Designing an antibody Fv against a bacterial thioredoxin family protein

The target is a bacterial thioredoxin family protein: MKITILGPGCARCHETHDLVLEVLAENAIEADVEFVTDRGEIDRAGITATPAVIVDERLMVLGRVPRRGEVEGWLVPGKEIDRWWTRKR

The starting heavy (HC) and light (LC) chains, each numbered sequentially, are: VH: QITLKESGPTLVKPTQTLTLTCSFSGFSLSTPGMGVGWIRQPPGKALEWLALIWSDDNKYHTTSLKTRLTISKDTSKNQVVLTMTNMDPVDTATYYCARFGGGDGDDDAGLDIWGQGTTVTVSS VL: ELVLTQPPSVSAAPGQKVTISCSGSSSVIRYWDISWYQQLPGTAPKLLIYDNSNRPSGIPDRFSGSKSGTSATLGITGLQTGDEADYYCGTRDFQTESIVFGGGTELTVL

Backbone model:
């Protein structure tokens, strides 16, 4: 599982990164986590607002800090949320 | 067999409120991972999405019409109701309801089953 | 707000191939799921393609979908006169929590 957090290092971007790492650690989930801070790389990825989170090539959130329940829904098996906008990996 | 059918008035006067009912069978909105949406099409023009209600009872509306639209469901009757206030002649269109969901495996399938549509004319 | 742009019309002879493009106004369309709908004259739309490239049961494999960058493409091979219709692309816009349709493309089979 590959997780990419994109953002130029603002407070919300670090909050998002820390939340993802916290959920992974609390649930003993192995993942390859990348934090992309270079504006050129963010632009080439087609990301127009930050923070953004990509899980296995699927854009999960754009331009806001996700809620913990959303992150758990993306990453933790059996915690998926029935919501129109909750994407499955 | 999954079906949806629109019902309601075919003629309304300007300023009146339109109420449309989508009656469906072959699925239930008590089942997670499904929703029913409303789409309209003015004569000779493109499709325009209006609103959707999801199985979790969350509701979504096109931004430009949000203050005019209300959507609700009655899961026990397999019905979804759209209300649109302050009707105007430019709202003359065919109105469709459609299911969102039901794709292969775990994927959502977009608007996979549509009703036949009901034509609503707004005129004095 | 996301806009999906389609050519107003395309045409080809029976048996030939045609493609219909769907271009997004924002680069985030790269990550979103594109669907395609066929609307035969006087009928309701019908889902042809979902999740960029998947066909629902009952849709023949001469209909195909793909997406590259900010553009999605519907391909139709072995054109038949029964394929004359309007074709719409659509997507969920996760930023506005809405559905957006393209303007539609009229296919004529000459």
């Amino acid at each position: 599982m590959k997780i990419t957090i994109l953002g130029p290092g603002c407070a919300r971007c670090h909050e998002t990164h820390d939340l993802v790492l916290e959920v992974l650690a609390e649930n003993a989930i192995e993942a390859d986590v990348e934090f992309v801070t270079d504006r050129g790389e963010i632009d080439r990825a087609g990301i127009t607002a930050t923070p953004a989170v990509i899980v296995d090539e699927r854009l999960m959130v754009l331009g806001r800090v996700p809620r913990r329940g959303e992150v758990e829904g993306w990453l933790v098996p059996g915690k998926e949320i029935d919501r129109w906008w909750t994407r499955k990996r | 067999q999954i079906t949806l059918k629109e019902s309601g008035p075919t003629l309304v006067k300007p300023t009146q409120t339109l109420t449309l009912t989508c009656s469906f069978s072959g699925f239930s909105l008590s089942t997670p991972g499904m929703g029913v949406g409303w789409i309209r099409q003015p004569p000779g023009k493109a499709l325009e999405w209006l609103a959707l209600i999801w199985s979790d009872d969350n509701k979504y509306h096109t931004t430009s019409l949000k203050t005019r639209l209300t959507i609700s469901k009655d899961t026990s009757k397999n019905q979804v109701v759209l209300t649109m206030t302050n009707m105007d002649p430019v709202d003359t269109a065919t109105y469709y309801c459609a299911r969102f969901g039901g794709g292969d495996g775990d994927d959502d399938a977009g608007l996979d089953i549509w009703g036949q549509g009901t034509t609503v004319t707004v005129s004095s | 707000e996301l806009v999906l742009t389609q050519p107003p019309s395309v045409s080809a002879a029976p048996g030939q191939k045609v493609t219909i493009s769907c271009s997004g106004s924002s680069s985030v369309i790269r990550y979103w799921d594109i669907s395609w709908y066929q609307q035969l004259p006087g009928t309701a739309p019908k889902l042809l393609i979902y999740d960029n490239s998947n066909r629902p049961s009952g849709i023949p494999d001469r209909f195909s979908g793909s997406k590259s960058g900010t553009s999605a493409t519907l391909g139709i091979t072995g054109l038949q006169t029964g394929d004359e219709a309007d074709y719409y692309c659509g997507t969920r816009d996760f930023q506005t929590e809405s559905i957006v349709f393209g303007g539609g493309t009229e296919l004529t089979v000459l």

All structures and outcomes described here are model predictions, plausible but untested by experiment.

The first variant carries LC Glu97→Phe, and its predicted affinity falls sharply. In the parent sequence, the best design so far, this CDR-L3 glutamate lies against target Trp85. The variant cannot be placed reliably on the target, so its contacts offer no explanation.

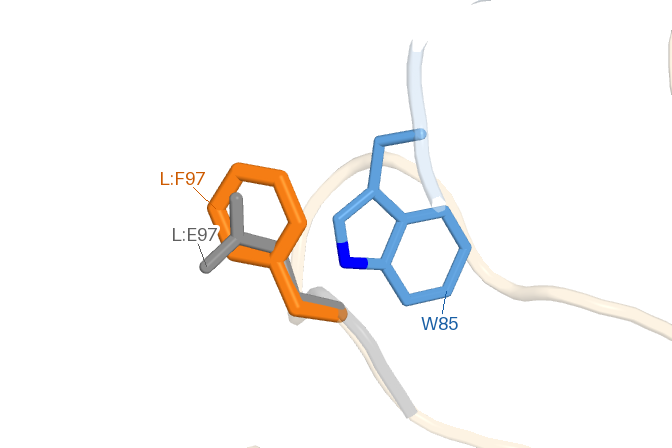
LC Glu97→Phe overlaid on the parent pose near target Trp85, with the old side chain gray, the new orange and the target blue. Here and below, any dashes link polar atoms that lie close in one sampled model; the text counts only contacts that most of the models share.

With HC Trp54→Phe/LC Arg92→Glu, computed binding goes far down. The CDR-H2 tryptophan lies along target Asp82, Arg83 and Trp84 and hydrogen-bonds to the aspartate, while the CDR-L3 arginine bonds to the backbone of target Trp84. Neither new side chain can donate those bonds, but no dependable structure emerges, and neither edit can be singled out.

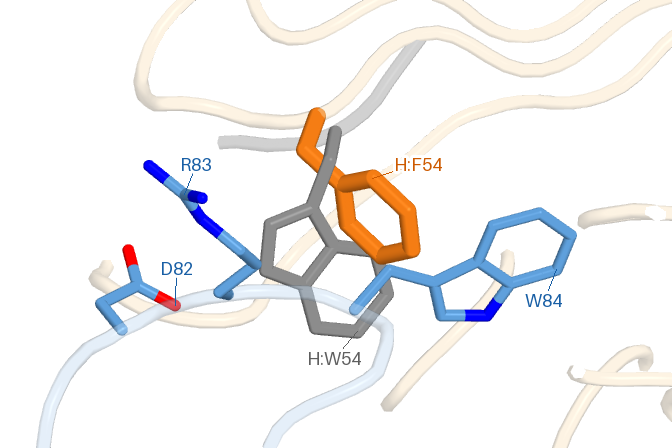
HC Trp54→Phe overlaid on the parent pose beside target Asp82, Arg83 and Trp84.

HC Leu52→Ile/LC Val28→Thr comes out far behind in the prediction. The leucine touches target Trp84, and the valine meets target Thr48 and Leu62. Altered branching or added polarity may spoil this packing, although the variant's placement is uncertain.

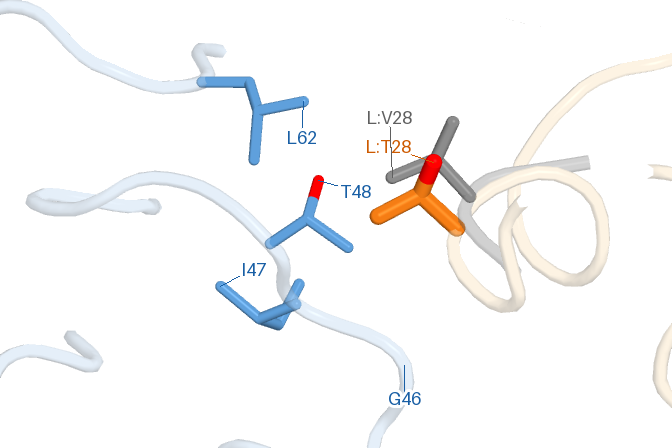
LC Val28→Thr near target Thr48 and Leu62.

LC Ser27→Gln/LC Tyr31→Gln/LC Arg92→Val is predicted to bind worse. In the parent's CDR-L1, the serine and tyrosine hydrogen-bond to the target backbone at Gly46 and Ala45, and the ring rests among target Ile47, Ile54 and Leu59. Glutamine probably suits this hydrophobic patch less well, but the arginine is gone too and no trustworthy pose results.

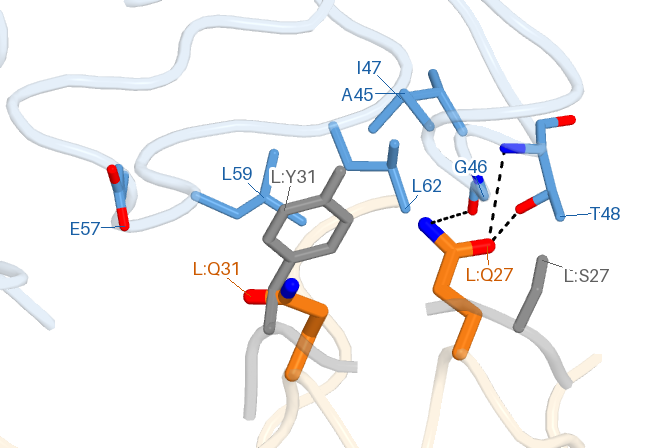
LC Tyr31→Gln and LC Ser27→Gln near target Ala45, Gly46, Ile47 and Leu59.

For HC Asp56→Ser/HC Asp108→Ile/HC Ala109→Leu, predicted affinity rises greatly. Serine replaces an acid pressed against target Asp82, plausibly relieving repulsion, and hydrogen-bonds to it. As the pose shifts, HC Asn58 also bonds to that aspartate, while HC Gly33 lets go. In CDR-H3, where HC Asp108 had no lasting contact, isoleucine packs against target Arg83, Trp85 and Thr86, and its backbone bonds to the threonine. HC Leu109 finds no steady partner. The individual contributions are unresolved, and all three edits enter the parent sequence.

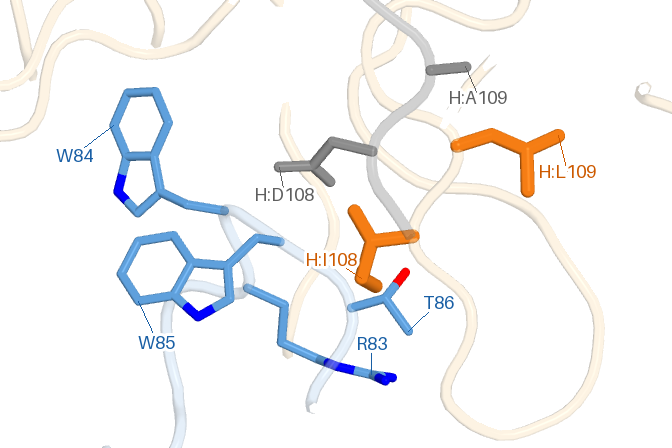
HC Asp108→Ile and HC Ala109→Leu beside target Arg83 through Thr86.

Computed binding goes down with HC Pro32→Trp/HC Trp54→Leu/HC Asn58→Arg. The new tryptophan only grazes target Glu80, and leucine reduces broad aromatic packing to a faint contact with target Trp84. Arginine gives up the bond to target Asp82 and approaches the similarly charged target Arg67. Both lost packing and repulsion may contribute.

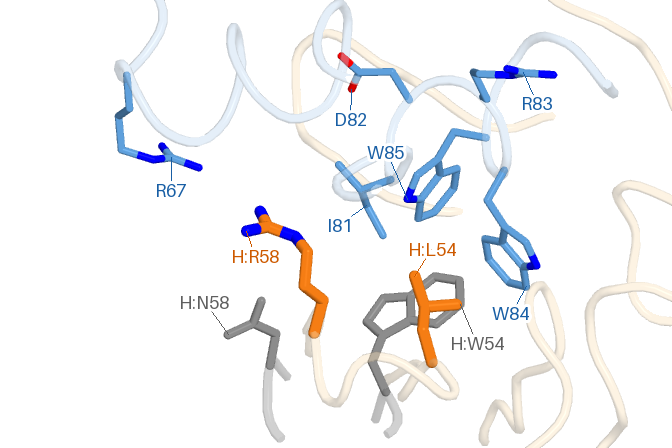
HC Trp54→Leu and HC Asn58→Arg near target Arg67, Asp82 and Trp84.

HC Gly33→Val/LC Arg30→Trp is predicted to bind much worse. Valine packs against target Arg83, which glycine only brushed, but tryptophan loses the arginine's bonds to the backbone of the target helix at Arg44 and Ala45. HC Ile108 also releases target Trp85 and Thr86. These losses appear to outweigh the added packing.

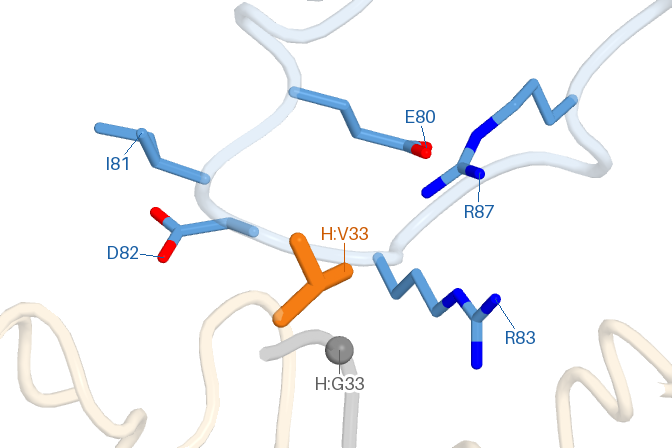
HC Gly33→Val beside target Glu80 through Arg83.

Predicted affinity falls for HC Ser56→Arg/HC Gly105→Ala/LC Phe94→Leu. Arginine reaches target Ile81, but HC positions 56 and 58 both stop bonding to target Asp82, a likely cost. Alanine loses a faint contact with target Arg83, while leucine keeps the phenylalanine's partners except target Arg58.

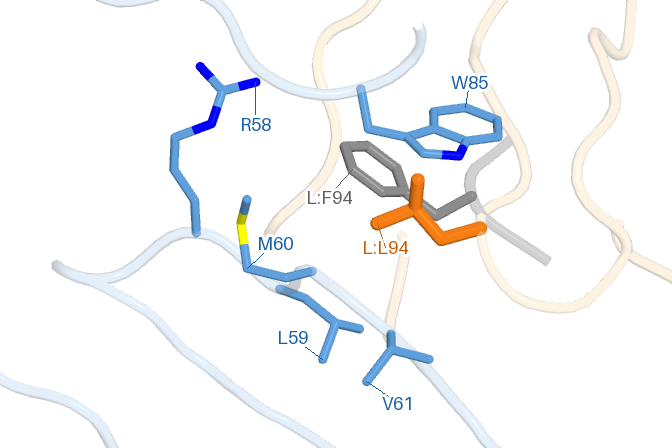
LC Phe94→Leu near target Arg58, Leu59, Met60 and Trp85.

LC Arg92→Met sends computed binding steeply down. Methionine still lies against target Trp84, yet HC Phe100 leaves that ring and HC Ile108 loses its backbone bond to target Thr86. Arginine's charged, hydrogen-bonding tip may help hold the neighboring loops in place, as a nonpolar chain cannot.

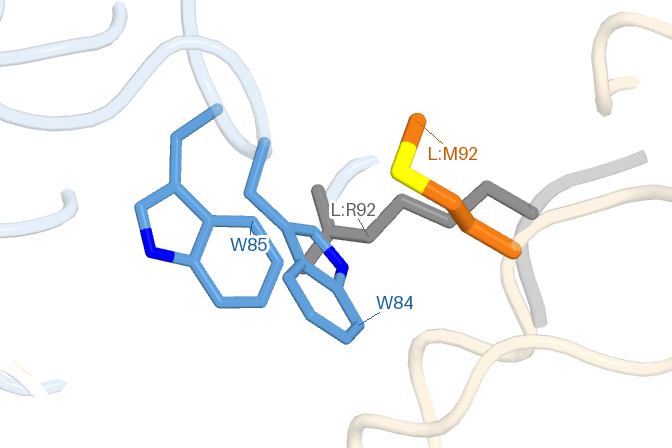
LC Arg92→Met beside target Trp84 and Trp85.

HC Trp54→Phe/LC Phe94→Val comes out about level in the prediction, and the parent sequence stays. HC Phe54 keeps the tryptophan's packing partners, while valine retains target Met60 and trades target Arg58, Leu59 and Trp85 for Val61. This tolerance suggests that the charge reversal at LC Arg92 was the greater problem in the earlier pairing.

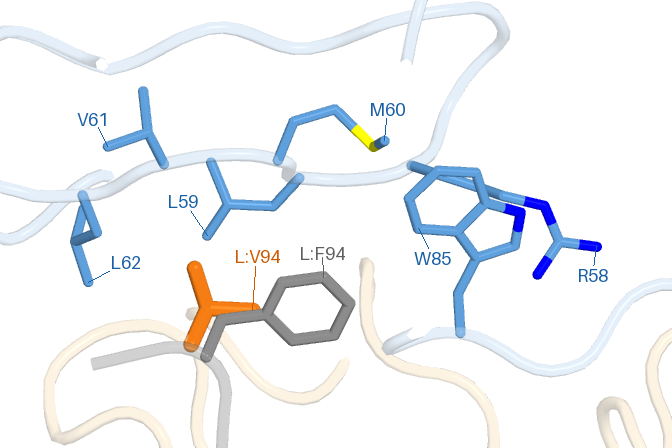
LC Phe94→Val beside target Arg58 through Leu62 and Trp85.

With HC Tyr60→Ala, predicted affinity falls a long way. Alanine still touches target Trp84, but CDR-H3 rearranges: HC Ile108 loses packing and its backbone bond, while HC Leu109 moves against target Arg83 and Thr86. The tyrosine ring may brace this target segment in a useful position.

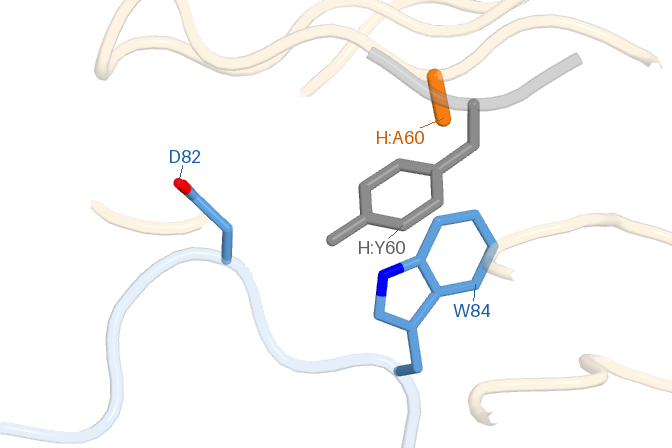
HC Tyr60→Ala near target Asp82 and Trp84.

LC Trp32→Val is predicted to bind better and joins the parent sequence. Both side chains only skim target Leu59, but the adjacent LC Tyr31 now forms a backbone-to-backbone hydrogen bond with that residue. The smaller side chain probably lets CDR-L1 settle against the target strand.

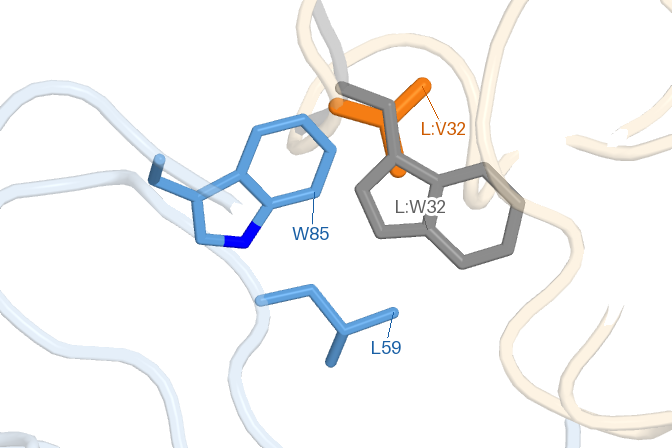
LC Trp32→Val near target Leu59 and Trp85.

HC Asp107→Ser/LC Ser26→Arg/LC Thr91→Ser lands far behind in the prediction. HC Ser107 gains a hydrogen bond to target Arg83, but the LC edits lose glancing contacts with target Thr48 and Trp85. Nearby LC packing against target Gly46 and Leu62 also disappears, perhaps costing more than the new bond returns.

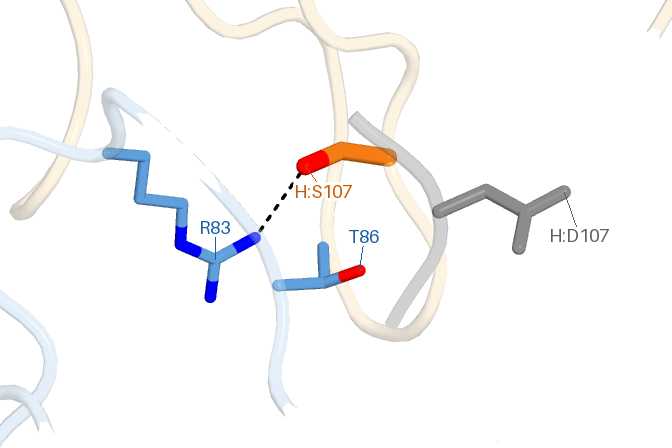
HC Asp107→Ser beside target Arg83 and Thr86.

HC Gly33→Tyr leaves computed binding essentially unchanged and is not kept. Tyrosine spreads over target Glu80 through Arg83, which glycine scarcely reached, while HC Asn58 and LC Phe94 each lose some packing. Covering more surface locally need not improve the whole interface.

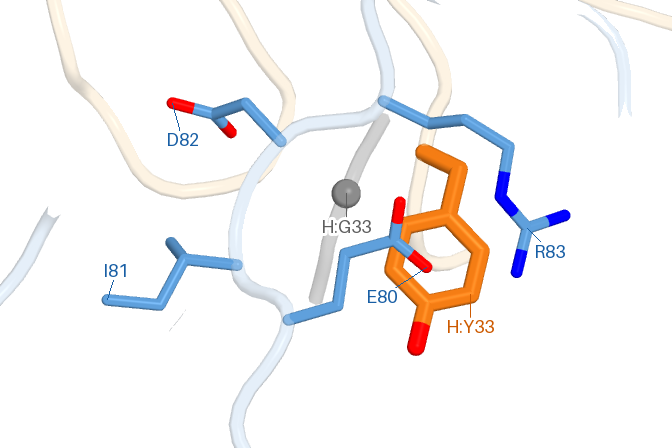
HC Gly33→Tyr alongside target Glu80 through Arg83.

For LC Thr91→Ile, computed binding goes down. The threonine's light touch on target Trp85 vanishes, and LC Asp51 exchanges its salt bridge to target Arg58 for a hydrogen bond to target Thr86. The bulkier residue presumably acts indirectly, by shifting its neighbors.

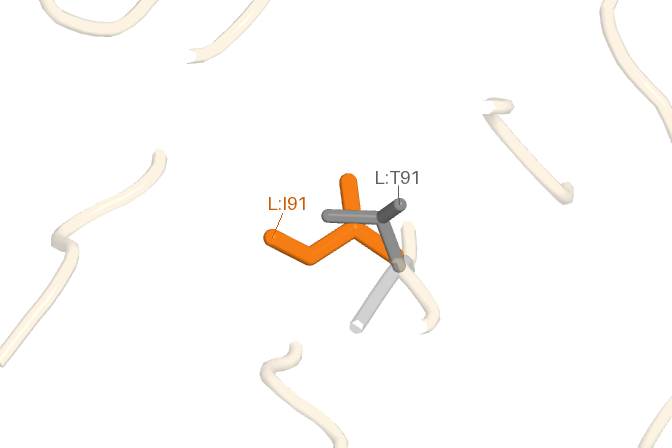
LC Thr91→Ile, with the parent binder overlaid on the variant's pose.

Applied to the parent sequence containing LC Val32, HC Trp54→Phe/LC Phe94→Val comes out ahead in the prediction, and both edits are kept. HC Phe54 holds target Asp82 and Trp84, while valine keeps target Leu59 and swaps target Met60 and Leu62 for Val61. HC Tyr60 gains a bond to target Asp82, and LC Arg92 no longer sits near the like charge of target Arg64. Since this pair was neutral before, its benefit seems to depend on the smaller residue at LC position 32.

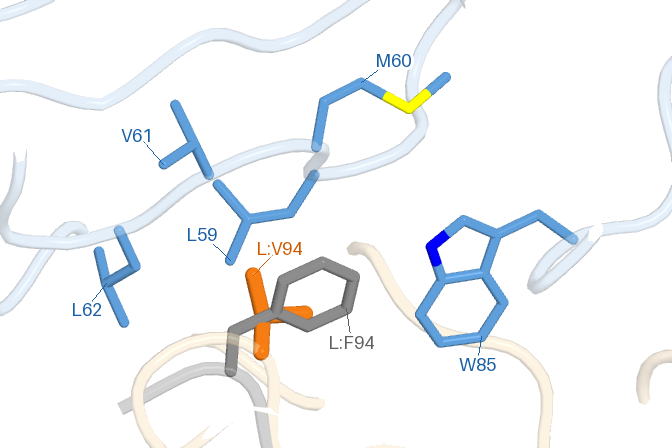
LC Phe94→Val beside target Leu59 through Leu62 and Trp85.

LC Ser98→Trp is predicted to bind worse. Serine just reaches target Trp84, whereas tryptophan makes no persistent target contact. So small a change in contacts does not explain the decline.

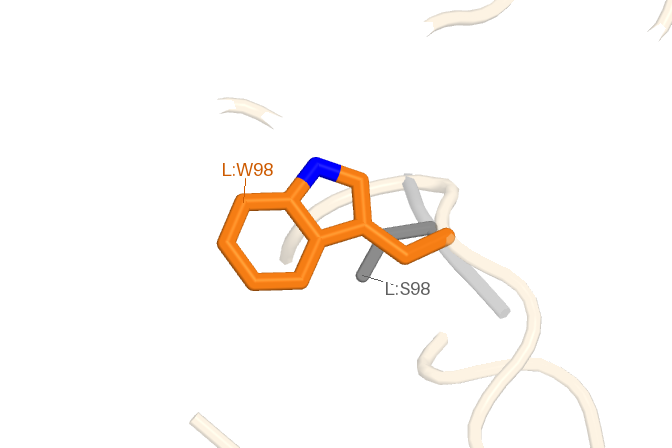
Close-up of LC Ser98→Trp.

The best design, far ahead of the start in predicted affinity, carries HC Trp54→Phe/HC Asp56→Ser/HC Asp108→Ile/HC Ala109→Leu/LC Trp32→Val/LC Phe94→Val: VH: QITLKESGPTLVKPTQTLTLTCSFSGFSLSTPGMGVGWIRQPPGKALEWLALIFSSDNKYHTTSLKTRLTISKDTSKNQVVLTMTNMDPVDTATYYCARFGGGDGDDILGLDIWGQGTTVTVSS VL: ELVLTQPPSVSAAPGQKVTISCSGSSSVIRYVDISWYQQLPGTAPKLLIYDNSNRPSGIPDRFSGSKSGTSATLGITGLQTGDEADYYCGTRDVQTESIVFGGGTELTVL

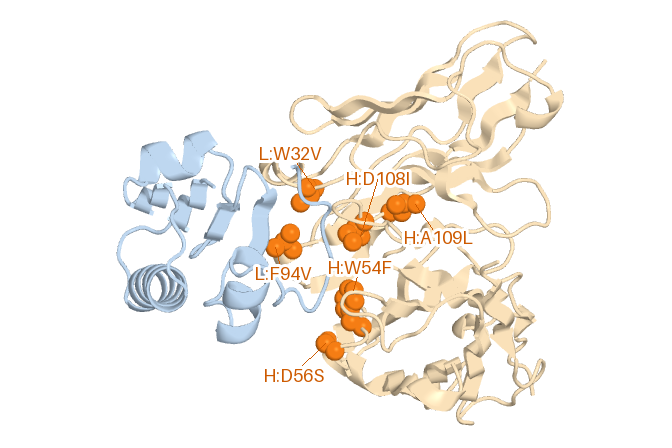
The final complex, with the target pale blue, the binder pale orange and side chains changed from the start as orange spheres.

The predictions favor a binder that surrounds target Trp84 with aromatic and aliphatic side chains: HC Leu52, HC Phe54, HC Tyr60, HC Phe100 and LC Ile99, supported by LC Arg92. Target Asp82 is best met by neutral hydrogen-bond donors at HC positions 56, 58 and 60. A hydrophobic HC Ile108 lies along target Arg83, Trp85 and Thr86, and loss of its contacts repeatedly accompanies weaker computed binding.

Around target Leu59, the favored arrangement is LC Tyr31 with compact valines at LC positions 28, 32 and 94. Acids answer the target's arginines, with LC Asp33 and LC Asp51 at target Arg58 and LC Glu97 at target Arg64. The predictions discourage replacing LC Arg92, trimming HC Tyr60 to alanine, or placing bulky hydrophobic residues at LC positions 91, 97 and 98. Arginine at HC position 56 or 58 also looks best avoided, although that evidence comes only from combined edits.